Engineer: The target is a PilZ domain protein from Desulfuromonadia: MADKRRIKRLRKRLSVKFGLLQTDRIAFTEDISHHGLFIKTANVASPGSDVKVDLAIDETTLVRMEARVMWAKKVPANMLRLVKKSGMGVRIIRILDGEDAFNALCRELDRY
The starting minibinder is: EDLIERIARRLREVPAEDIEKFAAWAFDELQELARRNPDLDTDTAQRIADRILELLAEYERENQ

Modelled complex:
């Protein structure tokens, strides 16, 4: 464990769909903030790419956004304890739909 | 000053049973760095991510 007080982290696992041209890849988030997400997937996009992301807040609420891949974590298979941790950190460029729901989610996470 | 130096220093003290939590912490720190620094470019962020993976791979080899 780090010896510093934990930096506040907004951990939330939600279902997402993402892709470069269309949102055809299924994954889950691990972290969510007002400005970015970490998407846990073995199918990472290249850093610098812009991806479309559909974030399912619940069964009836979808947030649609465009984001940029800032970095990708491809864990080699020979690091078995870590292999499930592949994914990519993305920065949100703009929210196309569902912005109020997304902002409410982020404020709810900030309270805890 | 940097995230990599802090990670490398802390990694020396991490027990093998904690490596998954430590790795999660390290990449959370990178995500926070990117959030706090809008000017951080993707090449730099990816180099940091790659260095974290290199350190973890070295740790795994030494702690077989």
């Amino acid at each position: 464990m780090a010896d510093k007080r934990r930096i506040k982290r907004l951990r939330k696992r939600l279902s997402v769909k993402f892709g470069l041209l269309q949102t055809d890849r299924i994954a889950f988030t691990e972290d969510i903030s007002h400005h970015g997400l970490f998407i846990k997937t073995a199918n990472v996009a290249s850093p610098g790419s812009d991806v479309k992301v559909d974030l399912a807040i619940d069964e009836t609420t979808l947030v649609r956004m465009e984001a940029r891949v800032m970095w990708a974590k491809k864990v080699p298979a020979n690091m078995l304890r870590l292999v499930k941790k592949s994914g990519m950190g993305v920065r949100i460029i703009r929210i196309l739909d569902g912005e109020d729901a997304f902002n409410a989610l982020c404020r709810e996470l900030d309270r805890y | 000053e940097d995230l990599i130096e802090r990670i490398a220093r802390r990694l020396r003290e991490v027990p093998a049973e904690d490596i998954e939590k430590f790795a999660a912490w390290a990449f959370d720190e990178l995500q926070e760095l990117a959030r706090r620094n809008p000017d951080l470019d993707t090449d730099t962020a990816q180099r940091i991510a790659d260095r974290i993976l290199e350190l973890l791979a070295e740790y795994e080899r030494e702690n077989q």

Analyst: All structures and binding outcomes here come from computation rather than experiment.

Engineer: What does I19L+A34V+R35N do in the binder's second helix?

Analyst: It is expected to enhance affinity greatly. L19 packs against target L82, which isoleucine only grazed. V34 keeps a backbone hydrogen bond to target R91 and adds packing on M70, while N35 stays against target H35 and gains a hydrogen bond to S33. Binder E60 trades its salt bridge with target R81 for a backbone hydrogen bond. The closer hydrophobic fit probably helps, though no swap is isolated. All three carry forward.

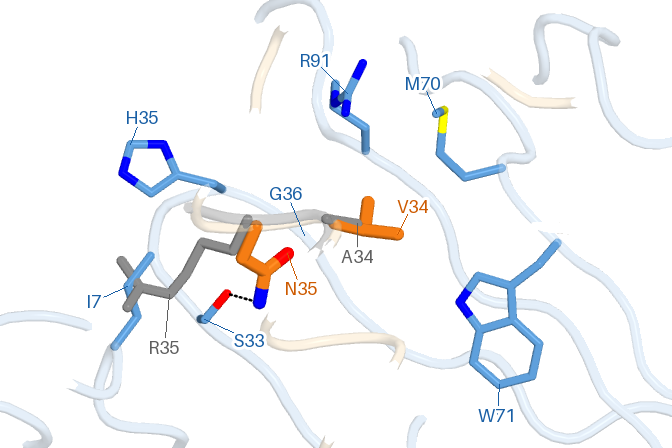
R35N and A34V near target S33, H35, M70 and R91, with old side chains gray, new ones orange and target residues blue. Each close-up shows one of several predicted models, with close polar atoms joined by dashes; some don't hold up in repeat predictions, and the text doesn't count them.

Engineer: And T42A+L53M, in the third helix?

Analyst: Affinity is expected to rise, making this the best design so far. A42 still rests on target P47 and M70 but gives up G48 and R68. M53 packs against target M79 and V83, where leucine made only glancing contacts. Flexible methionine may fit that greasy patch better, but either swap could be responsible.

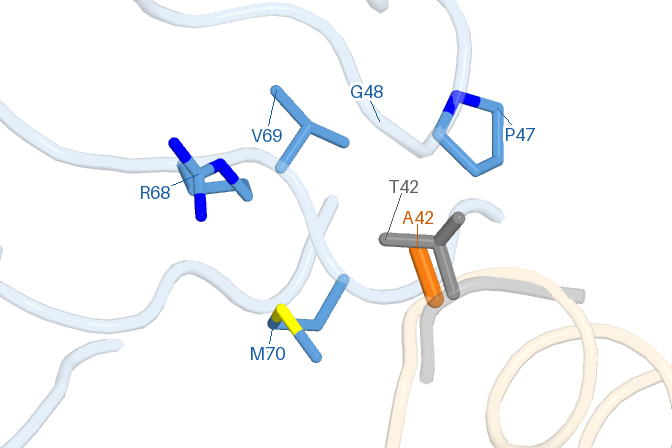
T42A beside target P47, G48, R68 and M70.

Engineer: How does D28N+Q31R+E32G fare in the second helix?

Analyst: It is expected to reduce affinity sharply. N28 loses the salt bridges to target R9 and R11, and G32 loses a faint touch on R9. R31 forms a salt bridge with target D31 and packs on F38 and W71, but glutamine's hydrogen bonds to W71 and the V90 backbone disappear. The new charge pair may not repay those losses.

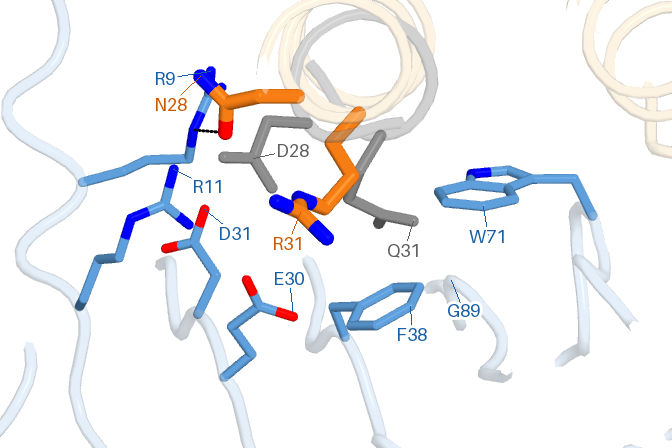
Q31R and D28N among target R9, R11, D31, F38 and W71.

Engineer: What about E60Q alone, late in the third helix?

Analyst: Predicted affinity is essentially unchanged. In the best design so far, E60 is modelled with a salt bridge to target R81 and packing on L82, whereas Q60 only brushes N78 and M79. That salt bridge seems dispensable. E60 stays.

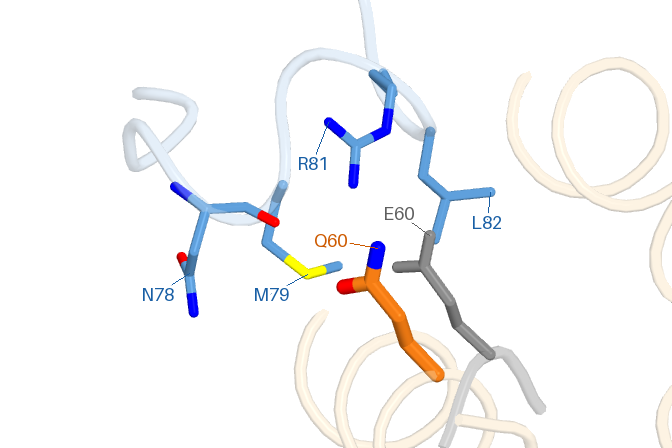
E60Q near target N78, M79, R81 and L82.

Engineer: What comes of E20R+F27L+D28F, in the second helix?

Analyst: A steep drop in affinity is expected. The mutant has no reliable docked structure, so its contacts are unknown. It removes the F27 ring from target W71 and K73 and the D28 charge from R9 and R11, while adding a positive charge near target R81. Any of these could contribute.

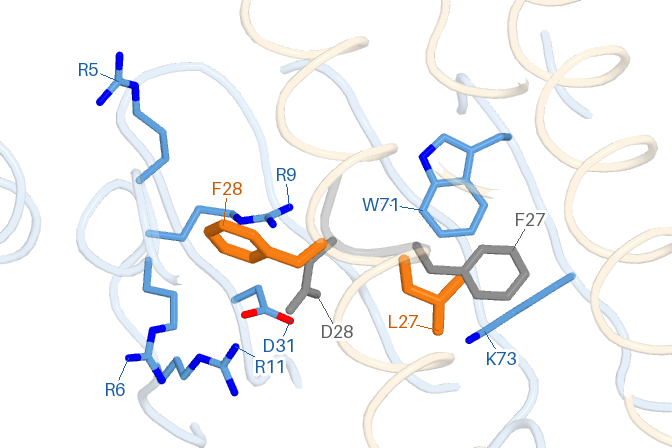
F27L and D28F laid onto the earlier design's pose, near target R9, R11, W71 and K73.

Engineer: And R6E+E32Q+L40I, spanning the first two helices and the loop before the third?

Analyst: This is expected to reduce affinity greatly, and the contacts don't explain why. Binder position 6 stays clear of the target, Q32 gains packing and a backbone hydrogen bond at target I7, and I40 keeps leucine's backbone bond to target R91.

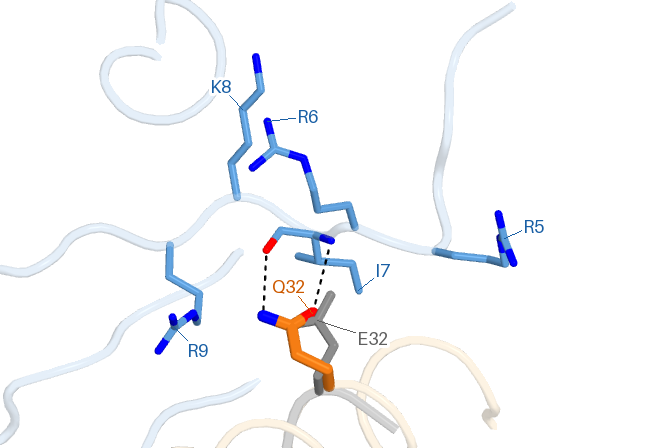
E32Q beside target R5, R6, I7, K8 and R9.

Engineer: What happens with E20K+N37Q?

Analyst: Expected affinity holds about level, and neither swap is kept. In the second helix, K20 lies near the like charge of target K84, where glutamate skimmed R81 and L82. In the loop, Q37 still bonds to target R91 through its backbone, which needs no particular side chain.

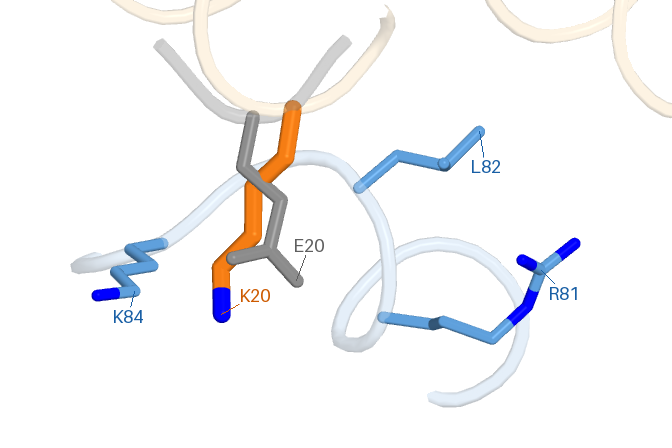
E20K near target R81, L82 and K84.

Engineer: How about R10H+L30F+R36K, across the first two helices?

Analyst: The mutant is expected to lose a great deal of affinity. Binder positions 10 and 36 have no lasting target contact before or after, and F30 packs on target W71 as leucine did. The larger ring may fit poorly, but the contacts don't establish a cause.

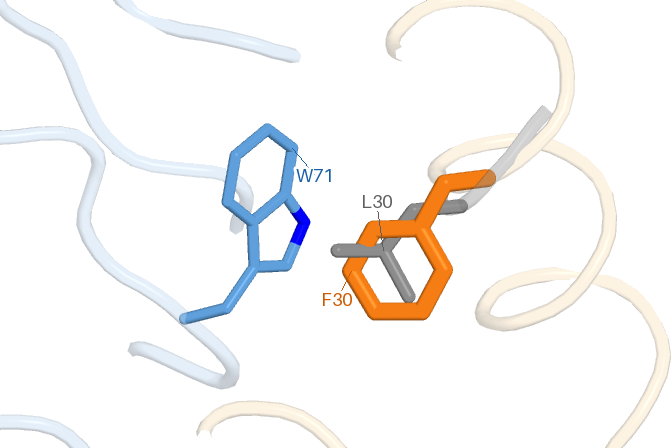
L30F next to target W71.

Engineer: What does Q46A do in the third helix?

Analyst: It should leave predicted affinity about the same. Glutamine's hydrogen bond to the backbone of target A72 goes, but A46 still packs on P47 and makes a backbone-to-backbone bond with M70, which may compensate. Q46 is retained.

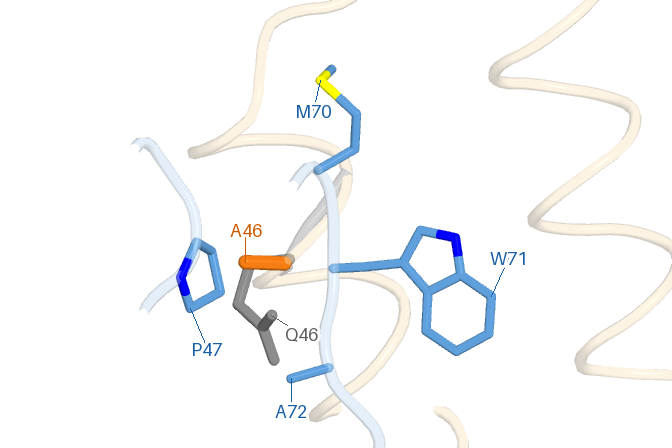
Q46A beside target P47, M70, W71 and A72.

Engineer: And Q31V+Q46L+M53I, in the second and third helices?

Analyst: Affinity is expected to fall heavily, and no dependable binding arrangement emerges. Valine and leucine cannot make the glutamines' side-chain hydrogen bonds to target W71, V90 and A72, and isoleucine reshapes the contact with M79 and V83. Since binder position 46 tolerated alanine, the bonds from Q31 look like the costlier loss.

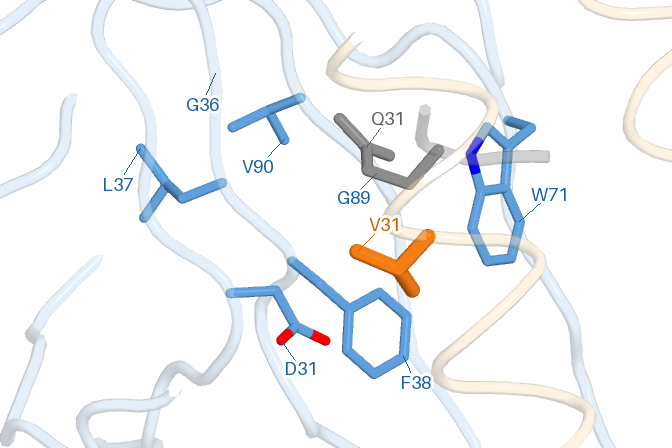
Q31V among target L37, F38, W71 and V90.

Engineer: What about D41N+A45Y+E60S, in the loop and third helix?

Analyst: These swaps are expected to reduce affinity. N41 grazes target M70 much as aspartate did. A45 nestled against target M70 and W71, but Y45 keeps only M70, and S60 loses the salt bridge to target R81 and most contact with L82. Because E60Q was tolerated, tyrosine's bulk is a plausible cause.

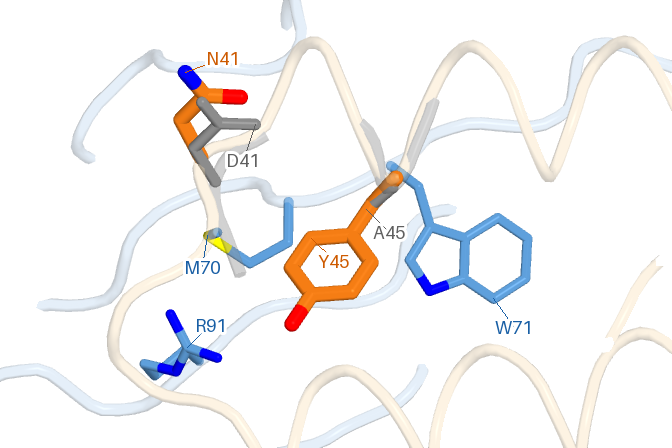
A45Y and D41N near target M70, W71 and R91.

Engineer: How does E20L+E32W do, in the second helix?

Analyst: No real change in affinity is expected, so the best design so far stands. L20 packs on target L82 and W32 on target R6, replacing glutamates that had only slight contacts. Extra packing at these spots apparently adds little.

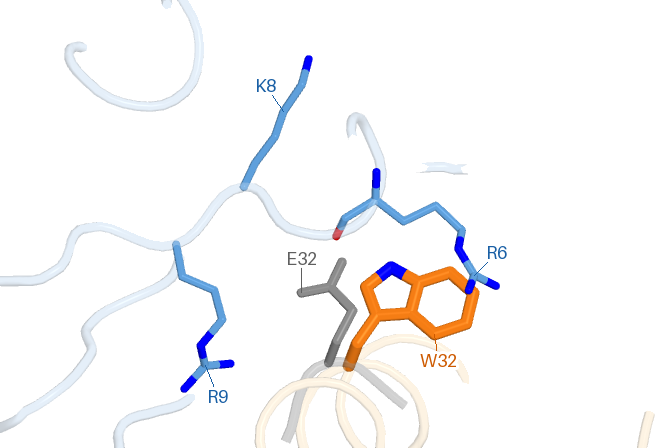
E32W near target R6, K8 and R9.

Engineer: And D28G by itself, in the same helix?

Analyst: That swap is expected to enhance affinity, and it carries forward. Aspartate formed salt bridges with target R9 and R11 but sat close to the negative charge of target D31. Glycine gives up the bridges and hydrogen-bonds to R9 through its backbone, while binder E20 and E60 gain packing on target K85 and L80. Less repulsion and more room may explain the gain. N28 and F28 also removed the charge, but came with other swaps.

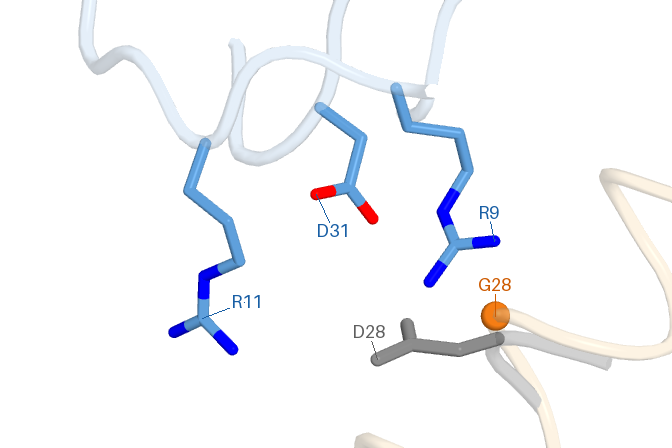
D28G beside target R9, R11 and D31.

Engineer: What follows from K21R+E29Q+N37D, in the second helix and the loop after it?

Analyst: Predicted affinity barely moves, and G28 remains the latest swap kept. Binder position 21 stays off the target, Q29 loses only a light touch on target R9, and D37 preserves the backbone bond to target R91.

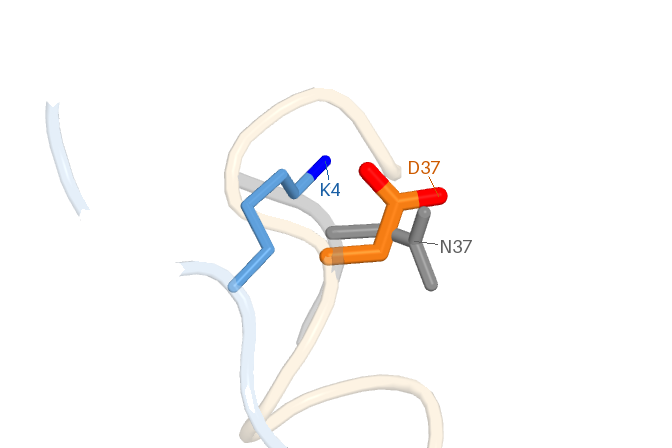
N37D with target K4.

Engineer: And N37D with a first-helix swap, as E5D+N37D?

Analyst: The expected affinity is again similar, and neither is adopted. Binder position 5 has no stable target contact as either acid, and the backbone bond from position 37 to target R91 persists.

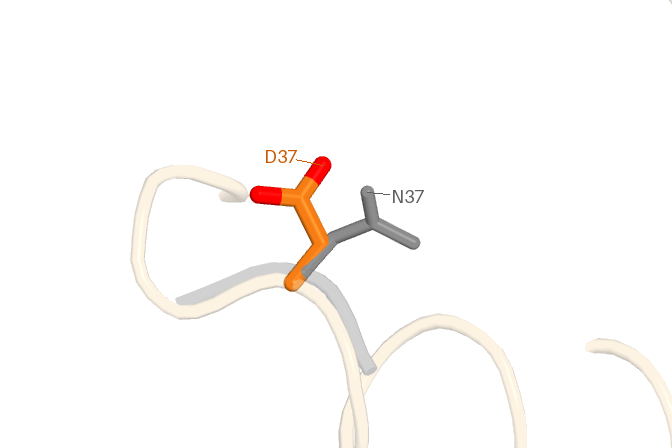
N37D, with no target residue close enough to be drawn.

Engineer: What does F27L+Q64K do?

Analyst: It is expected to reduce affinity. In the second helix, L27 keeps target W71 and reaches F38 but loses K73. K64, at the binder's tail, newly brushes target R81. Leucine may be a poor substitute for the flat ring, though the lysine could share responsibility.

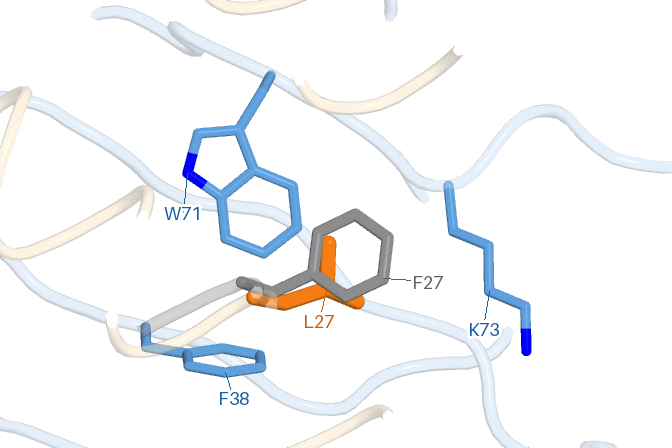
F27L among target F38, W71 and K73.

Engineer: How about Q31V+L40I+E60Q?

Analyst: A large loss of affinity is expected. V31 packs on target W71 but loses the hydrogen bonds to W71 and V90. I40 keeps its backbone bond to target R91, though neighboring binder P38 loses its own. Q60 shifts from target L80 to N78 and M79. E60Q was neutral earlier, so suspicion falls on Q31V and L40I, both also present in other mutants predicted to be much weaker.

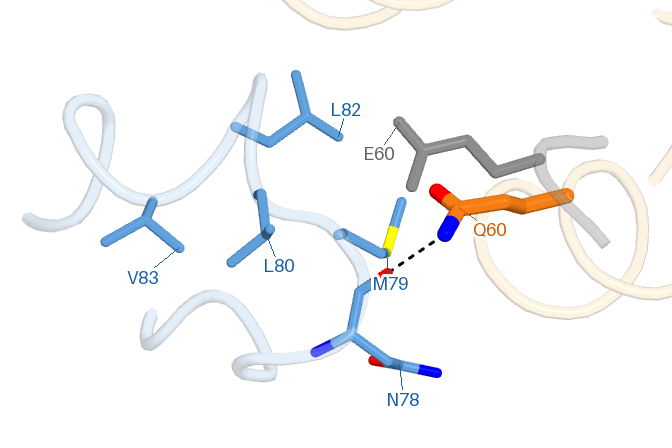
E60Q near target N78, M79, L80, L82 and V83.

Engineer: Which design comes out best overall?

Analyst: The one carrying I19L+D28G+A34V+R35N+T42A+L53M, which has a confidently modelled interface and is expected to bind far more tightly than the start: EDLIERIARRLREVPAEDLEKFAAWAFGELQELVNRNPDLDADTAQRIADRIMELLAEYERENQ

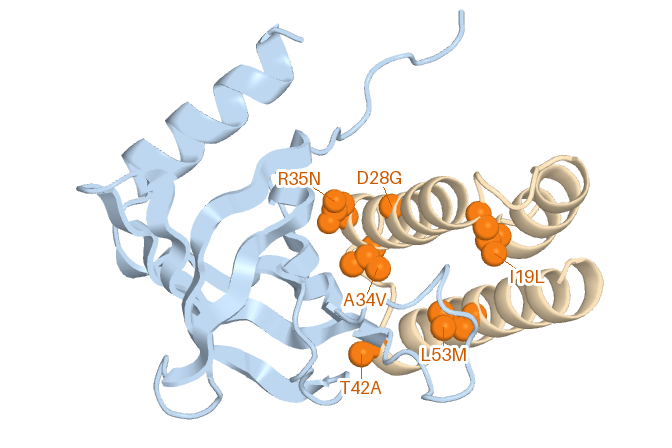
The final complex, with the target pale blue, the binder pale orange and side chains that differ from the start as orange spheres.

Engineer: What does this target want from a binder?

Analyst: The predictions favor a close hydrophobic fit around target M70 and W71, made by an aromatic ring at binder position 27, leucine at 30, valine at 34 and small side chains at 42, 45 and 49. They favor hydrogen-bonding Q31 beside target W71 and V90, and N35 beside S33. Binder L19 and M53 add packing on target V83, K73 and V75. Glycine is preferred to aspartate at binder position 28, near target R9 and D31. The binder loop holds target R91 through the backbone of positions 37, 38 and 40, with some side-chain freedom at 37.

The predictions argue against replacing binder Q31 or F27, adding bulk at 30 or 45, or putting isoleucine at 40, although each warning rests on combined swaps. Added packing from binder positions 20 and 32 brings little expected gain.